Nanobody variants against a RelE/StbE family toxin

The target was a bacterial mRNA interferase of the RelE/StbE family, the toxin of a type II toxin-antitoxin system. The site lay mostly on helices, with some strand and loop residues, and mixed hydrophobic side chains with charged and polar ones.

Target sequence: MREVVTISSFKKDYKRLKRSGHYVMEELKNVVEQLANDEPLPEKYCDHALAGNLRNYRECHFKPDWLLVYQLQPNELVLVRTGSHSELF

Starting nanobody (VHH) sequence: EVQLVESGGGLVQAGGSLRLSCAASGFTFSSYNMYWYRQAPGKQRVVVASIYSSGSTRYSNSVKGRFTISRDNAKNTVYLQMNSLKPEDTAVYYCARWEFTPDGGRVHWGQGTQVTVSS

The predicted pose of the binder on its target:
């Protein structure tokens, strides 16, 4: 199992989404647990590597306005950002 | 205080079966996803089976079709039924509860139970 590491941008995003009350944060928890255990995500999350200068990052989608940006490193899962596409890109 | 106590390990011949149990206390068991991990000598601890609070299950490819994870929320217990055991299943098996926080993930481990499969 990978160690889950959060960075400051993710922590700010997480707090923003939680305060809004519009997001089921349990779904994020379950996806992070699957990723930390190197389990393939269900196809509905559209998990994929980003392109170009972001090719070392991956994203998955909980819904059209909610995605997670993360990075897989040896023994670590780094949570980078979460939120809508327009907020993150 | 979170406590996870595994039992049911032992020595078994290849092709045999064992049923592991994990008694849980100190938290709202029905609200948490539960996991079985194993650690073979000299190897890293790896997940073999997962059971979500919803009842959904997942398995590693190495055990799929042979192992079954289940839970009994009334007894605060998670189980691992292991069939068609192979020598490569020899490991310490750990029950785990995972908790996510904004500061990262935390895993609560049991003490483990030894499973030894002889050829």
């Amino acid at each position: 199992m990978r160690e889950v590491v959060t960075i400051s941008s993710f922590k700010k995003d997480y707090k923003r989404l939680k305060r809004s009350g519009h997001y089921v944060m349990e779904e994020l928890k379950n996806v992070v647990e699957q990723l930390a255990n190197d389990e393939p995500l269900p196809e509905k999350y559209c998990d994929h590597a980003l392109a170009g200068n972001l090719r070392n990052y991956r994203e998955c989608h909980f819904k059209p306005d909610w995605l997670l940006v993360y990075q897989l490193q040896p023994n670590e899962l780094v949570l980078v950002r979460t939120g809508s596409h327009s907020e993150l890109f | 205080e979170v406590q996870l106590v595994e039992s049911g390990g032992g020595l078994v011949q290849a092709g045999g079966s064992l049923r592991l149990s994990c008694a849980a206390s100190g938290f709202t068991f029905s609200s948490y996803n539960m996991y079985w991990y194993r650690q073979a000598p000299g190897k890293q601890r790896v997940v073999v089976a997962s059971i979500y609070s919803s009842g959904s299950t997942r398995y590693s490819n190495s055990v799929k079709g042979r192992f079954t994870i289940s839970r009994d929320n009334a007894k605060n217990t998670v189980y691992l039924q292991m069939n068609s055991l192979k020598p490569e299943d020899t490991a310490v098996y750990y029950c785990a509860r995972w908790e996510f926080t904004p500061d990262g993930g935390r895993v609560h481990w049991g003490q483990g139970t030894q499973v030894t499969v002889s050829s």

Every structure and binding effect described here was a computational prediction, not a measurement. Residues were numbered sequentially along each chain, without an antibody scheme. Each trial mutated the working design, meaning the best binder so far.

Trial 1. Trp98His and Gly105Val changed the starting binder's CDR3. Trp98 had rested against target Met1, Val4, Val32 and Glu33, while Gly105 had grazed target Val4. With these mutations, the binder was predicted to bind far less avidly, and it could not be placed reliably on the target. Shrinking the broad indole may have removed important packing, though the valine could also have strained the loop.

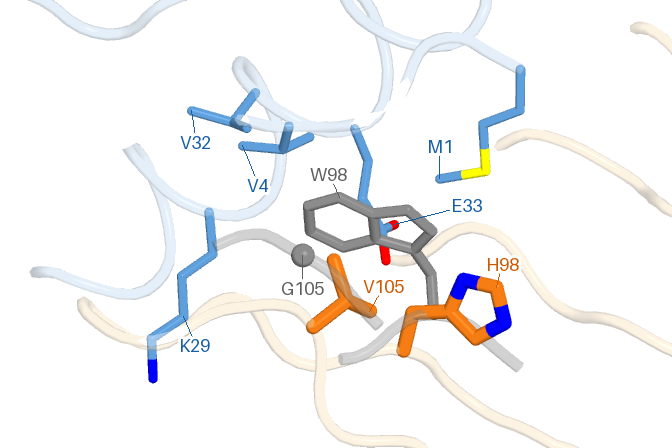
Trp98His and Gly105Val near target Met1, Val4, Lys29, Val32 and Glu33, with old side chains gray, new ones orange and target residues blue. Here and below, any dashes link polar atoms that lie close in one sampled model; the text follows the consensus of the predictions, so the two can differ.

Trial 2. Phe100Gln replaced a CDR3 ring that had nestled among target Val4, Phe10, Tyr14, Lys29, Val32 and Leu79. The variant's modelled interaction lost much strength against the working design. No dependable binding geometry emerged. A polar amide was probably a poor match for this largely hydrophobic pocket, where it would shed water and find few hydrogen-bond partners.

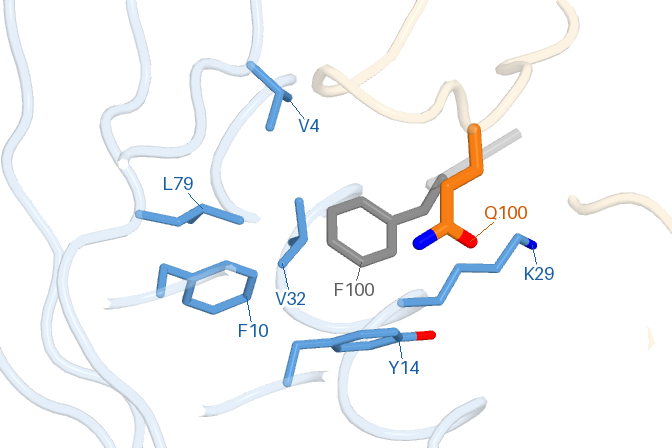
Phe100Gln with target Val4, Phe10, Tyr14, Lys29, Val32 and Leu79.

Trial 3. Asn33Tyr was combined with Phe100Gln. In CDR1, Asn33 had hydrogen-bonded to target Asn30 and Glu33, while Phe100 had occupied the pocket. Versus the working design, the variant was predicted to be much the weaker binder, and its placement was uncertain. Since the glutamine alone had caused a large loss, little could be learned about the tyrosine.

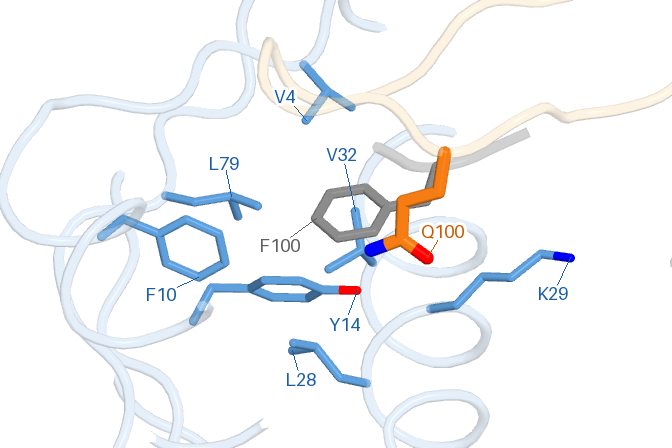
Phe100Gln, with the variant laid onto the earlier design's pose, near target Phe10, Tyr14, Leu28 and Val32.

Trial 4. Tyr32Glu replaced a CDR1 residue that had brushed target Lys29, and Phe100Tyr added a hydroxyl to the ring in the pocket. Under these mutations, the computed interface became far weaker. There was no trustworthy arrangement from which to read contacts. Burying the hydroxyl may have been costly, but its effect could not be separated from that of the new CDR1 charge.

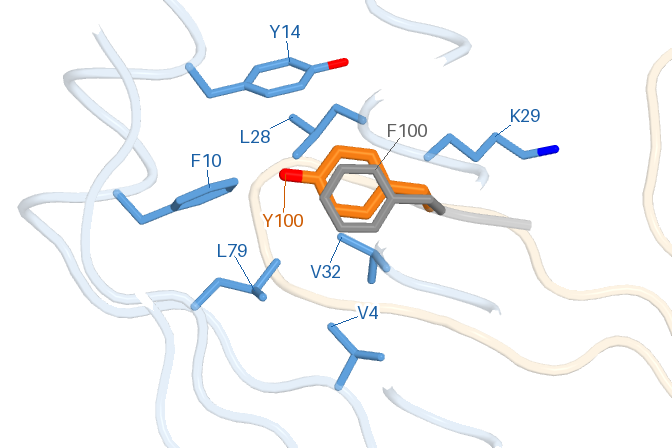
Phe100Tyr among target Val4, Phe10, Tyr14, Leu28, Lys29, Val32 and Leu79.

Trial 5. Pro102Glu altered a CDR3 residue that had leaned on target Tyr14 and hydrogen-bonded through its backbone to target Thr6. The mutation seemed to leave predicted affinity about where it was, and it was not kept. The glutamate preserved both contacts and also reached target Lys15, while binder Phe100 picked up target Leu28. The proline ring was apparently dispensable, and the extra packing brought no clear benefit.

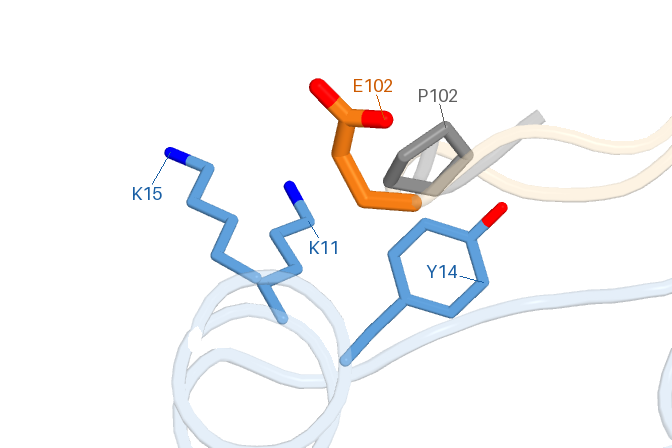
Pro102Glu beside target Lys11, Tyr14 and Lys15.

Trial 6. Phe100Leu put a smaller, branched side chain in place of the ring that had contacted target Val4, Phe10, Tyr14, Lys29, Val32 and Leu79. With it, the binder was expected to bind far more avidly, and this became the working design. The leucine met target Tyr14, Leu28, Lys29 and Val32. Elsewhere, binder Asn33, Tyr35 and Trp98 gained packing against target Glu33, Met1 and Lys29 respectively, while framework Tyr37 lost target Met1. A compact hydrophobic residue may have let its neighbors settle more closely.

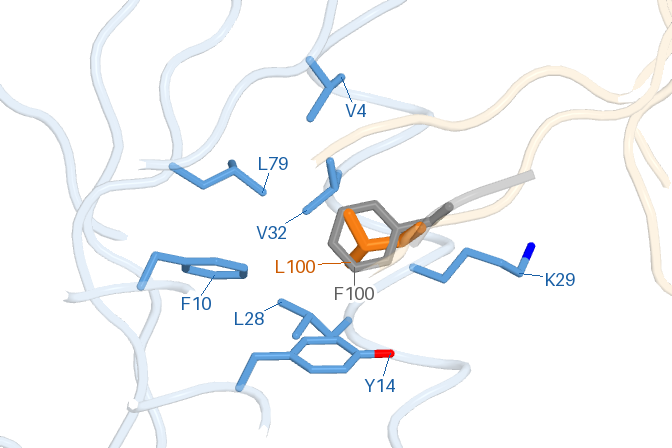
Phe100Leu with target Val4, Phe10, Tyr14, Leu28, Lys29, Val32 and Leu79.

Trial 7. Leu100Tyr and Pro102Leu came together. Leu100 had sat in the pocket, and Pro102 had touched target Thr6, Tyr14 and, in this design, Lys15. The predicted interaction lost strength against the working design. The binder shifted, with Tyr100 lying against target Lys29 and Glu33 and hydrogen-bonding to the latter. Leu102 kept only the backbone bond to target Thr6. The hydroxyl may have favored a polar partner over the pocket, although either mutation could have driven the loss.

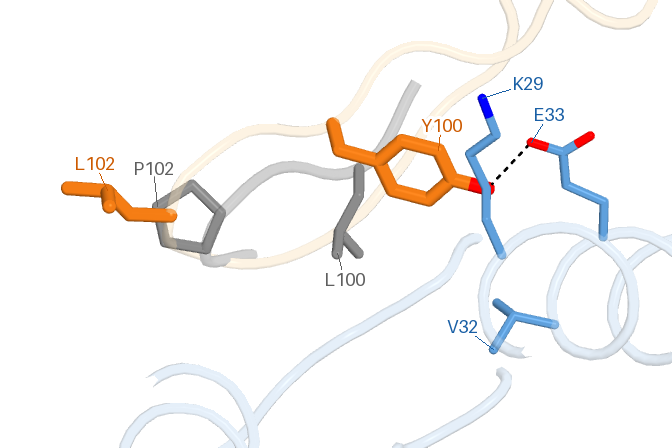
Leu100Tyr and Pro102Leu, with the old binder laid onto the new pose, near target Lys29, Val32 and Glu33.

Trial 8. Gly104Gln added a side chain where CDR3 had only skimmed target Val4 and Thr6. Versus the working design, the variant was computed to be a far weaker binder. The glutamine made the same faint contacts, but others rearranged, and binder Tyr35 lost a hydrogen bond to target Asn37. The local contacts did not explain the result; the loop may have needed a backbone shape that glycine adopts most easily.

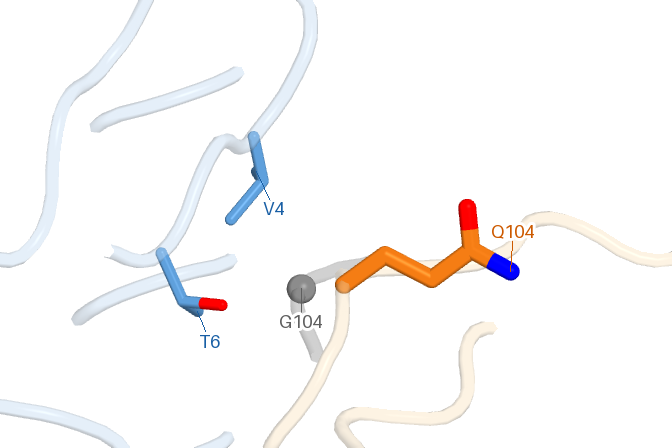
Gly104Gln next to target Val4 and Thr6.

Trial 9. Val107Leu lengthened a CDR3 residue that had no persistent target contact in the working design. Under this mutation, the modelled interface became stronger, and the leucine was carried forward. It made no lasting contact either, so any explanation had to be indirect, perhaps better support for the loop.

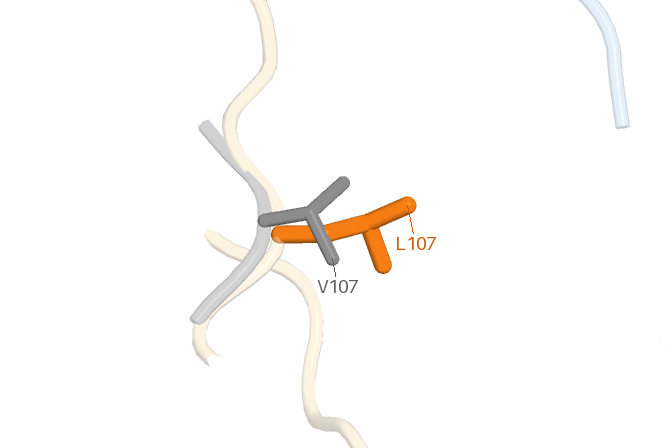
Val107Leu, with no target residue close enough to be drawn.

Trial 10. Leu100Phe restored the ring where leucine had touched target Tyr14, Leu28, Lys29 and Val32. This appeared to leave predicted affinity lower. Phenylalanine kept those partners and added target Phe10 and Leu79, but binder Pro102 lost its contact with target Lys15. As in trial 6, the fit of the whole loop seemed to matter more than how much of the pocket one side chain reached.

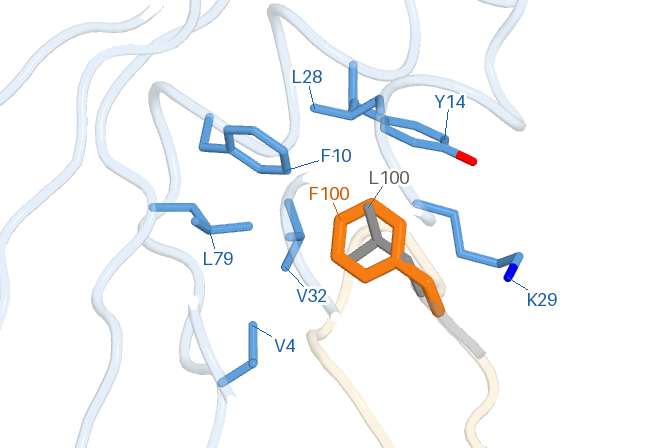
Leu100Phe among target Val4, Phe10, Tyr14, Leu28, Lys29, Val32 and Leu79.

Trial 11. Tyr35Phe removed the hydroxyl from a CDR1 residue that had hydrogen-bonded to target Glu33 and Asn37 and rested on target Met1. With this mutation, the binder was predicted to bind far less avidly. The remaining ring merely grazed target Glu33. Because only the hydroxyl differed, its hydrogen bonds were the likely anchor for this part of the interface.

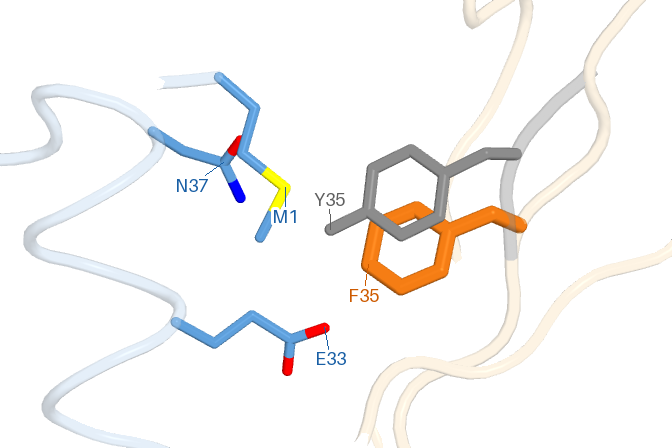
Tyr35Phe near target Met1, Glu33 and Asn37.

Trial 12. Ser31Arg was paired with Pro102Glu. In CDR1, Ser31 had lightly touched target Glu26, Lys29 and Asn30, while Pro102 had contacted target Thr6, Tyr14 and Lys15. The computed interaction gained strength over the working design, and both mutations were kept. Arg31 formed a salt bridge with target Glu26, and Glu102 retained the proline's contacts while forming another with target Lys15. Matching these charges probably helped. Pro102Glu alone had made little difference in trial 5, but on a different background, so the credit could not be divided.

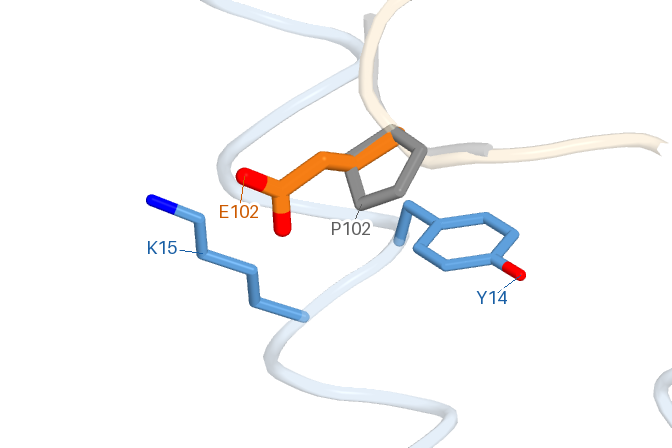
Pro102Glu beside target Tyr14 and Lys15.

Trial 13. Arg58Tyr and Trp98Lys changed CDR2 and CDR3. Arg58 had formed a salt bridge with target Glu39, and Trp98 had covered target Met1, Val4, Lys29, Val32 and Glu33. Versus the working design, the variant was expected to be much the weaker binder. No convincing bound position was found. Removing the charge pair, putting a charge on a mostly nonpolar surface, or both could have been responsible.

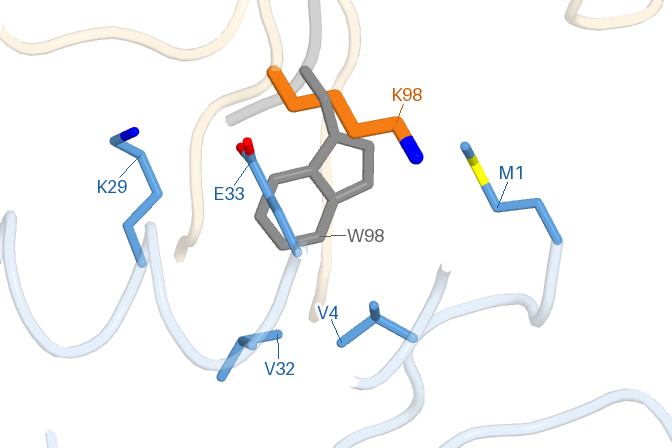
Trp98Lys with target Met1, Val4, Lys29, Val32 and Glu33.

Trial 14. Arg31Leu and Gly104Leu replaced the arginine paired with target Glu26 and the glycine skimming target Val4 and Thr6. Under these mutations, the predicted interface became far weaker. Leu31 found no stable partner, and Leu104 scarcely reached target Thr6. Binder Tyr52 and Glu102 lost hydrogen bonds to target Asn37 and Thr6 respectively, and binder Leu100 lost target Val32. A distorted CDR3 may have compounded the missing salt bridge.

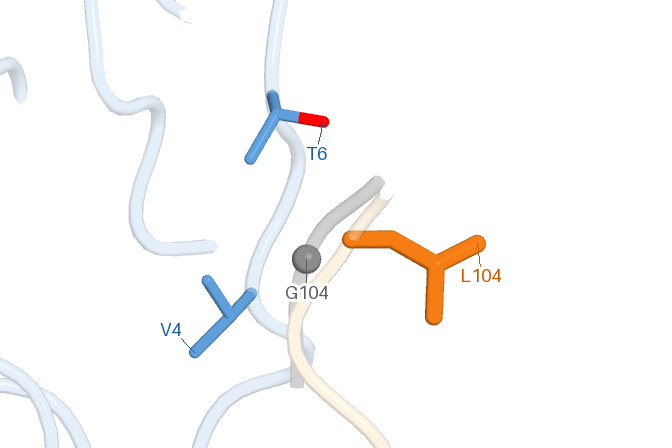
Gly104Leu next to target Val4 and Thr6.

Trial 15. Trp98His and Glu99Trp changed adjacent CDR3 residues. Trp98 had spanned target Met1, Val4, Lys29, Val32 and Glu33, and Glu99 had lain against target Lys29. The pair seemed to leave predicted affinity far lower. His98 reached only target Met1 and Glu33, and Trp99 hardly met target Lys29. The binder also lost the Glu102 salt bridge and a backbone hydrogen bond from Gly105 to target Val4. New contacts from CDR1 and CDR2 apparently could not offset the loosened CDR3.

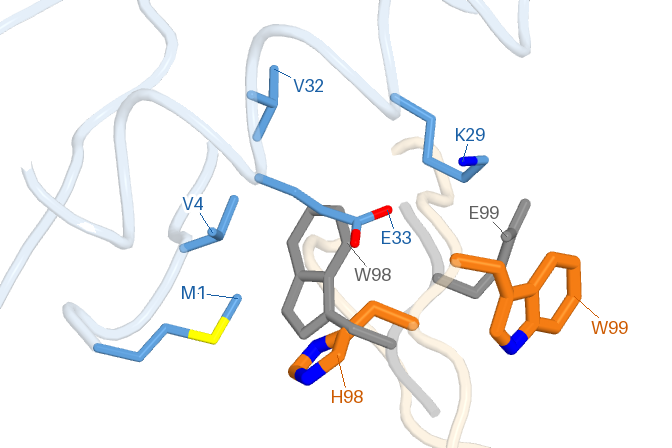
Trp98His and Glu99Trp near target Met1, Val4, Lys29, Val32 and Glu33.

Trial 16. Trp98Val alone replaced the indole that had covered that same target patch. With valine, the binder was modelled as binding far less avidly. Val98 kept target Met1 and Glu33 but lost Val4, Lys29 and Val32, and the salt bridge from binder Glu102 to target Lys15 disappeared. Hydrophobic character alone seemed insufficient without tryptophan's breadth.

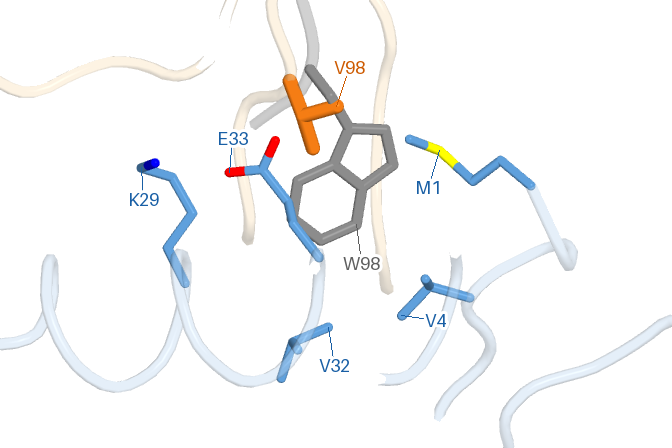
Trp98Val with target Met1, Val4, Lys29, Val32 and Glu33.

The best design overall came from trial 12. It carried Ser31Arg, Phe100Leu, Pro102Glu and Val107Leu, and was predicted to bind far more strongly than the start.

Final sequence: EVQLVESGGGLVQAGGSLRLSCAASGFTFSRYNMYWYRQAPGKQRVVVASIYSSGSTRYSNSVKGRFTISRDNAKNTVYLQMNSLKPEDTAVYYCARWELTEDGGRLHWGQGTQVTVSS

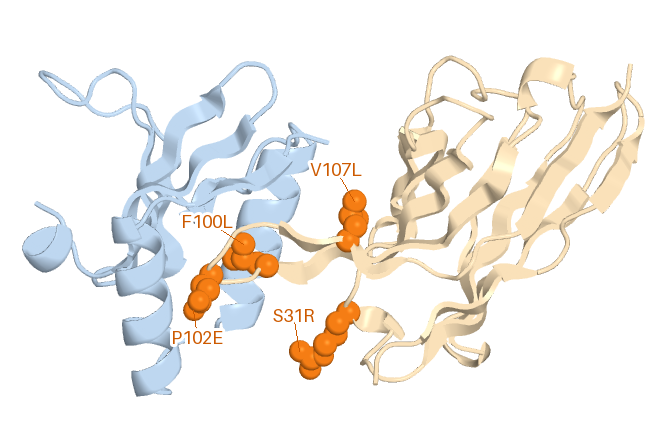
The whole final complex, with the target pale blue, the binder pale orange and side chains that differ from the start as orange spheres.

The predictions favored a binder with a hydrophobic center in CDR3: a broad tryptophan at 98, over target Met1, Val4 and Val32, and a compact leucine at 100, against target Tyr14, Leu28, Lys29 and Val32. They also favored tyrosine at binder position 35, for its hydrogen bonds to target Glu33 and Asn37. Glycine at 104 and leucine at 107 were preferred despite little direct contact, possibly for the shape of the loop.

Around that center, the favored design matched the target's charges. Binder Arg31 and Glu102, beneficial as a pair, met target Glu26 and Lys15. Binder Arg58 and Asp103 paired with target Glu39 and Lys11, and binder Asn33, Tyr52 and Gly105 supplied hydrogen bonds, though none of these five was tested alone.

The predictions argued against smaller residues at binder position 98, polar or aromatic ones at 100, a side chain at 104 and loss of the hydroxyl at 35. Reaching more target residues was not in itself a sign of stronger predicted binding.